Designing a minibinder against the FMN reductase NtaB

An arginine on a helix of NtaB, a bacterial FMN reductase (NADH), meets an aspartate, a tyrosine and a phenylalanine of the starting 85-residue minibinder, combining charge pairing with aromatic contact. All structures and outcomes here are computed predictions, untested by experiment.

Target: MSNLWTNQDLDPAMLRKAFGVFPTGVVAVAAEVDGALTGLAASSFTSVSLDPPLVSFSVANTSKTWPDLRRAAHLGVTILADHHSDVCRQLAGPVDHRFDGIALKASEEGAVTLNEGLARFDTTIYREVEAGDHIIVLLELHAVEHPESGSPLIFHKSGFGRLAV

Starting binder: MHILDKAEKEIDAFLAQGKEYYTAEEVKALLEKILPDLPKDAQDYVWKVLYPGAFASGEPLSLEEAKEFLKIVDNFILSVAMMNN

Co-folded model of the target and the binder:
Amino acid sequence: MSNLWTNQDLDPAMLRKAFGVFPTGVVAVAAEVDGALTGLAASSFTSVSLDPPLVSFSVANTSKTWPDLRRAAHLGVTILADHHSDVCRQLAGPVDHRFDGIALKASEEGAVTLNEGLARFDTTIYREVEAGDHIIVLLELHAVEHPESGSPLIFHKSGFGRLAV
Amino acid sequence: MHILDKAEKEIDAFLAQGKEYYTAEEVKALLEKILPDLPKDAQDYVWKVLYPGAFASGEPLSLEEAKEFLKIVDNFILSVAMMNN
Repeated sequence: MSNLWTNQDLDPAMLRKAFGVFPTGVVAVAAEVDGALTGLAASSFTSVSLDPPLVSFSVANTSKTWPDLRRAAHLGVTILADHHSDVCRQLAGPVDHRFDGIALKASEEGAVTLNEGLARFDTTIYREVEAGDHIIVLLELHAVEHPESGSPLIFHKSGFGRLAV
Repeated sequence: MHILDKAEKEIDAFLAQGKEYYTAEEVKALLEKILPDLPKDAQDYVWKVLYPGAFASGEPLSLEEAKEFLKIVDNFILSVAMMNN
């Protein structure tokens, strides 16, 4: 049996397997930029700080969406609910019609959030940090809305799941 | 065609054949149609981890086993699309 702490070659495929055992939620990050809706889904969301209030997600250096999305004045962040697997797939799909049929709202500053999420945040970019083949994006929160009910969309071992409780 | 749409279309057509069993060779041929559009390391994950796992017993997959496996593949492709979107 190999030991990941030895001088073994760190194979990216094996890293994907190892990272996948860590269950995550899923977020949508979206905004109106130049009159068009743009956004992405991410499984790398993390709370970071309470003062200032910060969250983060990671985005690949090869992202076709982030160069446009990062130009937004404000970014909306939505924590996805367990019924949002189809929405998640649509947001990860082709740019054409990416938001079709999705109930959403835009703030005056252009932050876009989904109406049926567990939590919605209005944010601005606090910092972008180069991190290998990704960028860690730190977002400062300006407003929070969270309904009293709902269960999260979980992503684990390349599959969508839900909390058992 | 976006990789998510291609994967869905090819997987649906493959399963619609309704075979009692699907061989390793048949599943490999399906994956060879879908995977080239993915980054190399994602293709390698499927070939080194997912595909061998599905055929670890050496037996063909039943229809239900093929559905389960290809759902895992489809969701993995989704995770890659999320990272590269």

Each trial mutates the reference, meaning the best binder so far, and is compared with it.

1. Problem: Is complex formation favoured or disfavoured by D44E+Y45I? Solution: Disfavoured, the prediction says. The binder's Tyr45 lies against target Ala13, Arg16 and Lys17, whereas isoleucine misses Lys17. The new Glu44 brings negative charge near target Asp11, which loses its salt bridge to binder Lys48. Repulsion and thinner packing may both contribute.

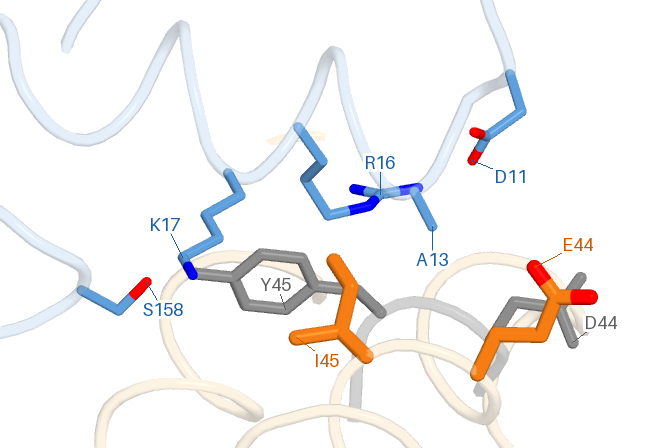
D44E+Y45I near target Asp11, Ala13, Arg16 and Lys17, with old side chains gray, new ones orange and target residues blue. In every panel, a dashed line is a polar contact in that particular model; some don't hold up in repeat predictions, and the text doesn't count them.

2. Problem: Would H2I+D5I+K48Y be a gain or a loss for binding? Solution: A large predicted loss, with no reliable placement of the binder. Isoleucine cannot reproduce His2's hydrogen bond to the target's Ala92 backbone, nor tyrosine Lys48's salt bridge to target Asp11. Either could matter.

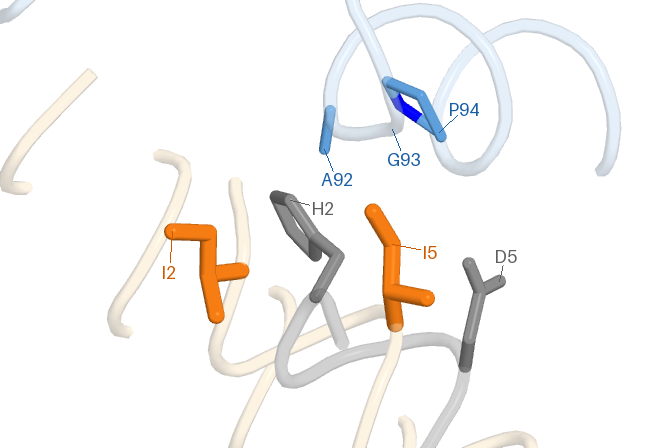
H2I+D5I beside target Ala92, Gly93 and Pro94.

3. Problem: Does N75K+N85D help or harm binding? Solution: It harms predicted binding severely, leaving the complex uncertain. In the reference, Asn75 touches target Gly159, while Asn85 hydrogen-bonds to the target's Ser63–Thr65 loop, Leu91 backbone and Arg98. Aspartate's side chain cannot donate a hydrogen bond, which may disrupt this network.

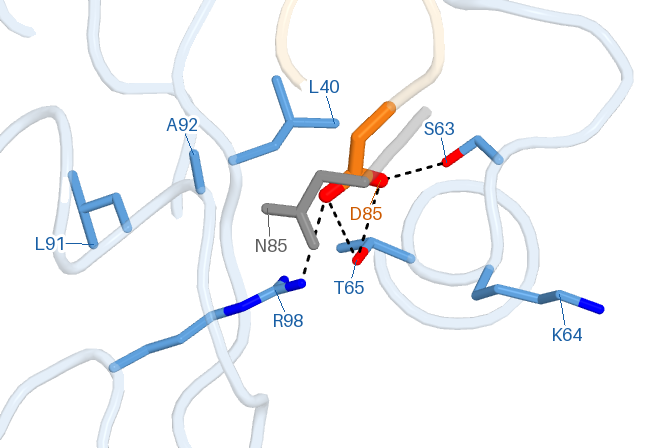
N85D among target Ser63, Lys64, Thr65, Leu91 and Arg98.

4. Problem: Does D41E+N75V+L78Y improve binding? Solution: No, a major regression is predicted. The binder's Asp41 pairs with target Arg16, and its Leu78 rests against target Arg89 and Phe160. A longer acid or bulky, hydroxyl-bearing ring might fit poorly, but without a dependable structure the cause is unresolved.

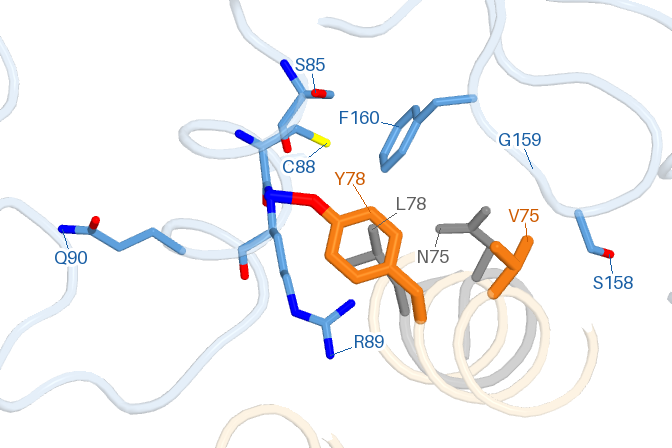
N75V+L78Y near target Arg89, Gly159 and Phe160.

5. Problem: Gain, loss or no change from D41H+A42V+S79N? Solution: A steep computed loss, with no settled binding geometry. Histidine removes the acid facing target Arg16, valine adds bulk nearby, and asparagine enlarges the residue against target Phe155. Their effects cannot be separated.

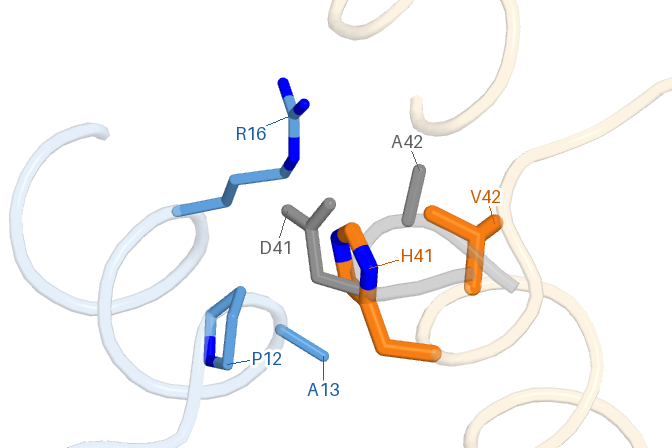
D41H+A42V beside target Pro12, Ala13 and Arg16.

6. Problem: Would E8M+F76L+L78E make binding worse or better? Solution: Far worse in the prediction, which cannot place the binder convincingly. F76L removes a ring touching target Arg16 and Ser158. L78E introduces charge beside target Phe160, plausibly a costly burial despite the neighbouring Arg89.

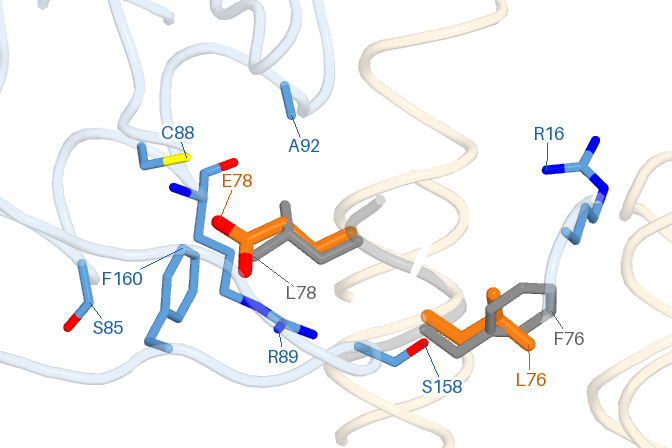
F76L+L78E overlaid on the reference pose, near target Arg16, Arg89, Ser158 and Phe160.

7. Problem: Does L4K+D41Y+Y45W favour or disfavour complex formation? Solution: It is predicted to disfavour it strongly, and no trustworthy arrangement emerges. Lysine puts positive charge where binder Leu4 meets target Arg89. Meanwhile, target Arg16 loses its acidic partner and faces larger rings, so repulsion and crowding are both possible.

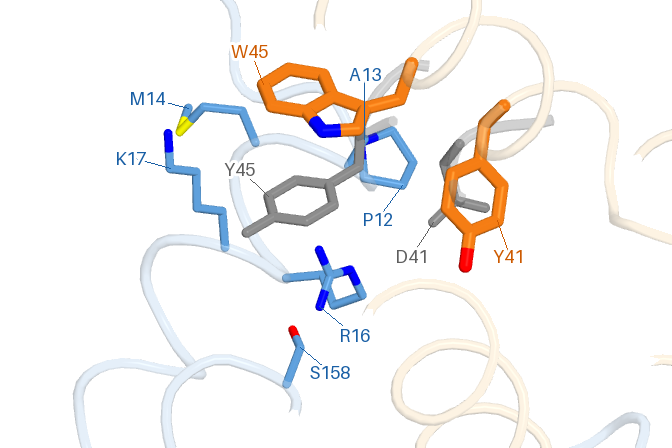
D41Y+Y45W near target Pro12, Ala13, Arg16 and Lys17.

8. Problem: Would P36A+D41N+S79E be a gain or a loss? Solution: A predicted gain, and this becomes the reference. The binder's Glu79 keeps serine's contact with target Phe155 and adds a hydrogen bond to Ser158. Its Asn41 replaces the salt bridge to target Arg16 with a hydrogen bond, while position 36 makes no lasting contact. Glutamate's reach is a plausible explanation, though it is not tested alone.

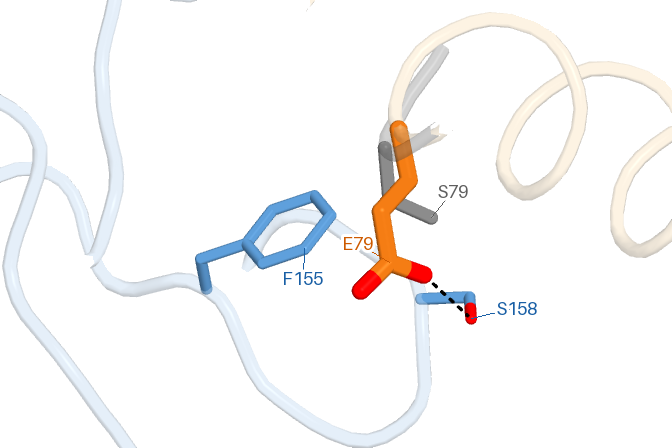
S79E beside target Phe155 and Ser158.

9. Problem: Plainly, does H2N+L78F help or harm? Solution: It harms modelled binding. The binder's Phe78 adds target Cys88, Ala92 and Phe155 to leucine's contacts. However, its Asn2 lacks histidine's hydrogen bond to target Ala92, and binder Leu4, Ala81 and Met82 lose some packing. These losses may outweigh the ring's broader reach.

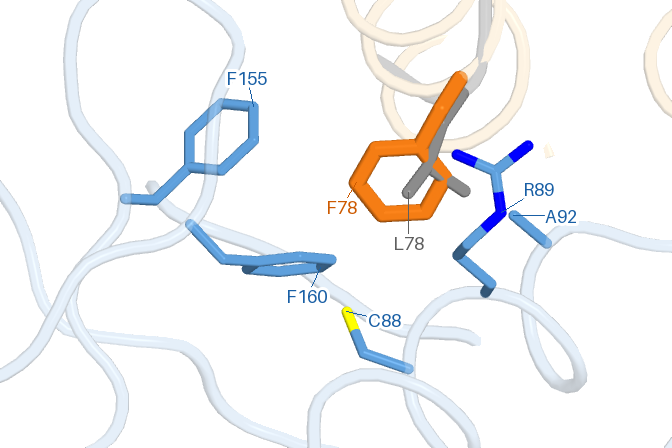
L78F among target Cys88, Arg89, Ala92, Phe155 and Phe160.

10. Problem: Is the L78F+M83E variant an improvement? Solution: Yes, a predicted improvement, and both mutations are carried forward. The binder's Phe78 sits as in trial 9. Its Met83 only grazes the target, whereas Glu83 forms a salt bridge with target Arg16. The contrast with trial 9 could reflect this bridge, keeping binder His2, or both.

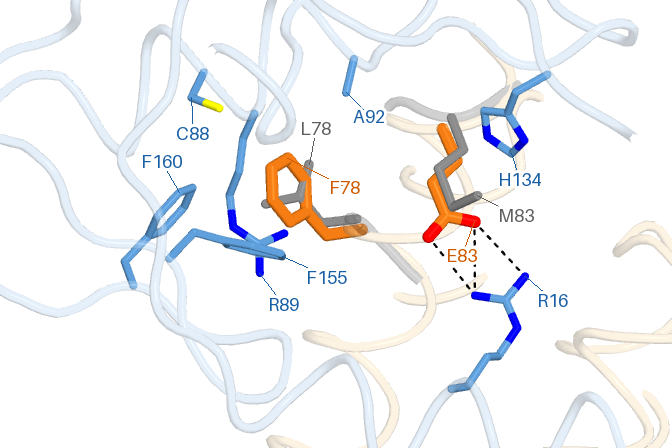
L78F+M83E with target Arg16, Cys88, Phe155 and Phe160.

11. Problem: Gain, loss or no change from H2N+L4M? Solution: Essentially no predicted change, so the reference stays. The binder's Asn2 retains only the contact with target Pro94, and its Met4 touches target Ala92 as leucine does. Histidine's hydrogen bond seems dispensable here, unless methionine compensates.

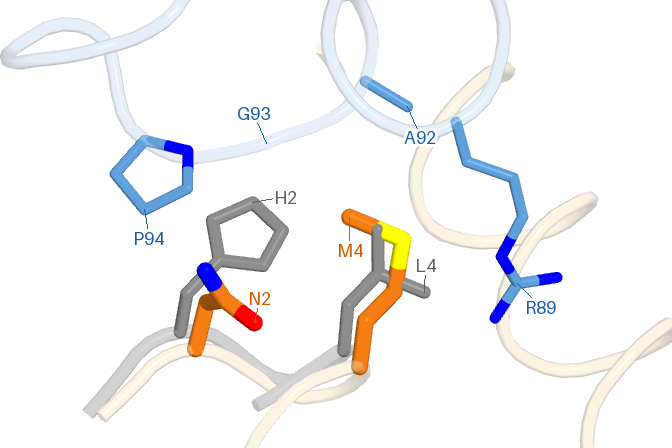
H2N+L4M near target Arg89, Ala92, Gly93 and Pro94.

12. Problem: Hypothetically, would H2F+F78L make binding worse or better? Solution: Neither, as modelled, and the reference stands. The binder's Phe2 covers target Ala92 through Pro94 without hydrogen bonding. Its Leu78 reaches less of the target than phenylalanine, but its Glu8 gains a salt bridge to target Arg89. These shifts may cancel.

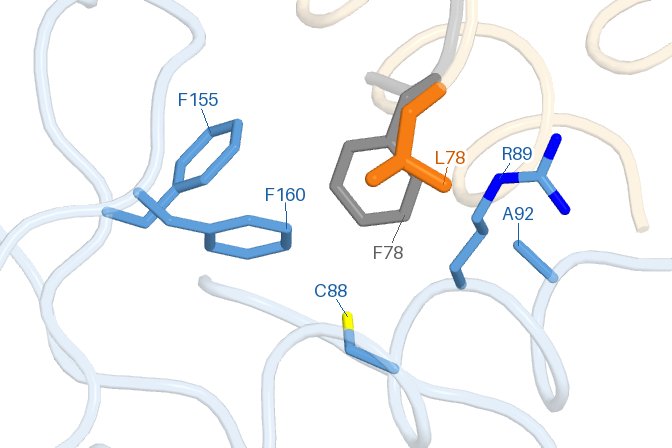
F78L among target Cys88, Arg89, Ala92, Phe155 and Phe160.

13. Problem: Is complex formation favoured or disfavoured by F76D+M82V+E83F? Solution: Heavily disfavoured in the prediction, with the binder's position unresolved. The mutations remove the existing ring and acid at target Arg16, and shorten the side chain against target Ala41, Ala42 and Phe155. Ring and acid may not be interchangeable, although valine could share the blame.

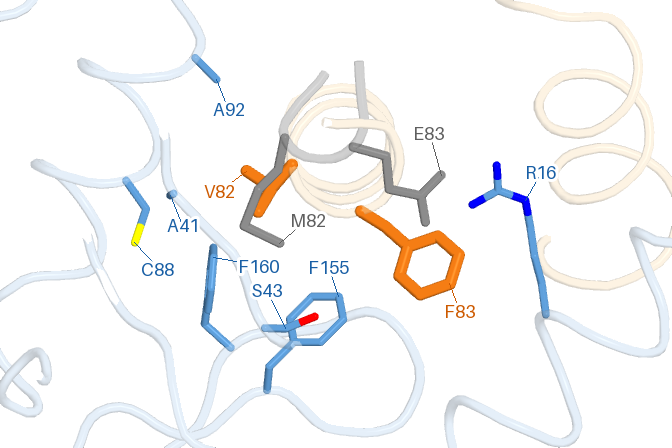
M82V+E83F near target Arg16, Ala41 and Phe155.

14. Problem: Would L4M+A29K+I72K be a gain or a loss for binding? Solution: A computed gain, giving a new reference. The binder's Met4 touches target Arg89 as well as leucine's partner, Ala92. Positions 29 and 72 have no persistent target contact before or after. Since L4M also appears in the neutral trial 11, the lysines may contribute indirectly.

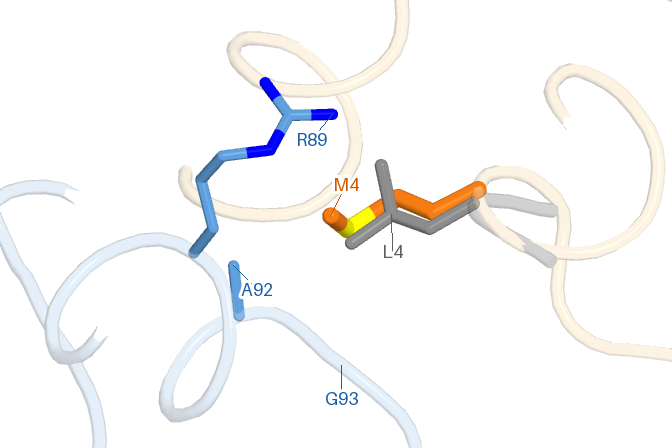
L4M beside target Arg89, Ala92 and Gly93.

15. Problem: Does K48W+V49Q+A81W help or harm binding? Solution: It is expected to harm it greatly, and no credible complex results. K48W removes the salt bridge to target Asp11, and V49Q alters the residue against target Lys17. Tryptophan may also be too large where binder Ala81 skims target Ala92.

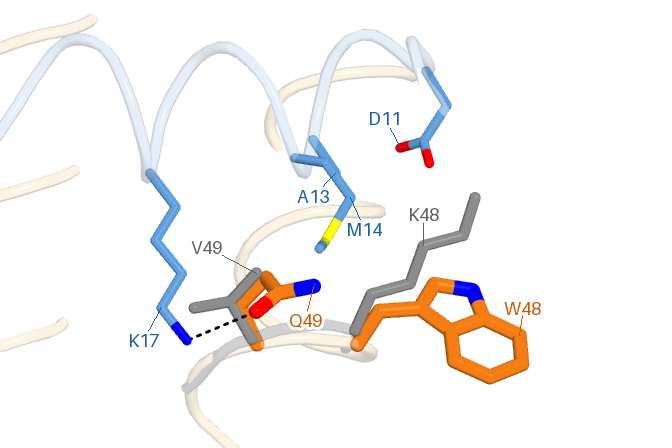
K48W+V49Q near target Asp11, Ala13, Met14 and Lys17.

16. Problem: Does D5I+M82V represent an improvement? Solution: No, a predicted regression. The binder's Ile5 meets target Pro94 more fully than aspartate does. However, its Val82 loses target Phe155 and merely brushes Ala41 and Ala42, suggesting that methionine's flexible length matters.

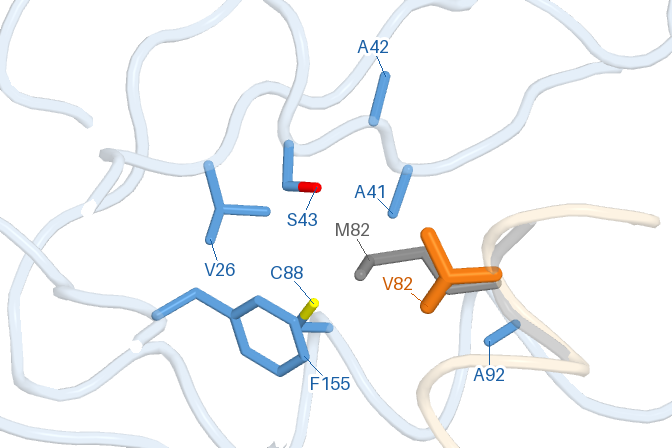
M82V among target Ala41, Ala42, Ala92 and Phe155.

The best design comes from trial 14. It carries L4M+A29K+P36A+D41N+I72K+L78F+S79E+M83E and is predicted to bind far better than the start, with a confidently modelled interface.

Final binder: MHIMDKAEKEIDAFLAQGKEYYTAEEVKKLLEKILADLPKNAQDYVWKVLYPGAFASGEPLSLEEAKEFLKKVDNFIFEVAMENN

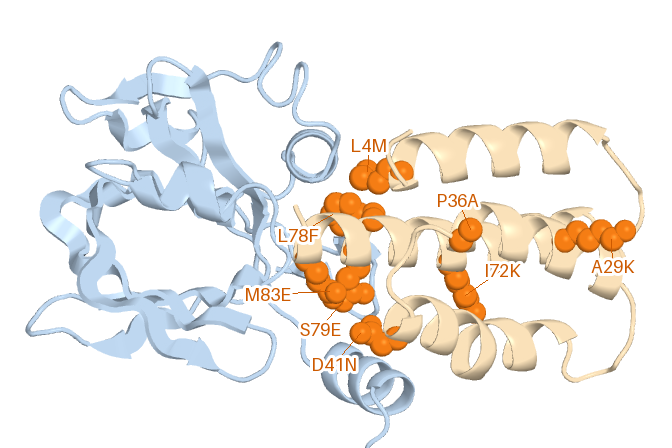
The final complex, with the target pale blue, the binder pale orange and side chains that differ from the start as orange spheres.

The predictions favour an interface carried largely by the binder's fourth helix. They suggest a long hydrophobic residue at 82 for target Ala41, Ala42 and Phe155, and phenylalanine or leucine at 78 for target Phe160. Acids at binder positions 74, 79 and 83 suit target Arg89, Ser158 and Arg16, respectively.

Around that core, the favoured binder surrounds target Arg16 with Tyr45, Phe76 and a small polar residue at 41, and pairs Lys48 with target Asp11. It also keeps a hydrophobic residue at 4, a ring at 2 and the hydrogen-bonding Asn85. The predictions discourage shortening binder residue 82, adding charge at 4, 78 or 85, and placing aromatics at 41 or 48, although each warning rests on mutations made in combination.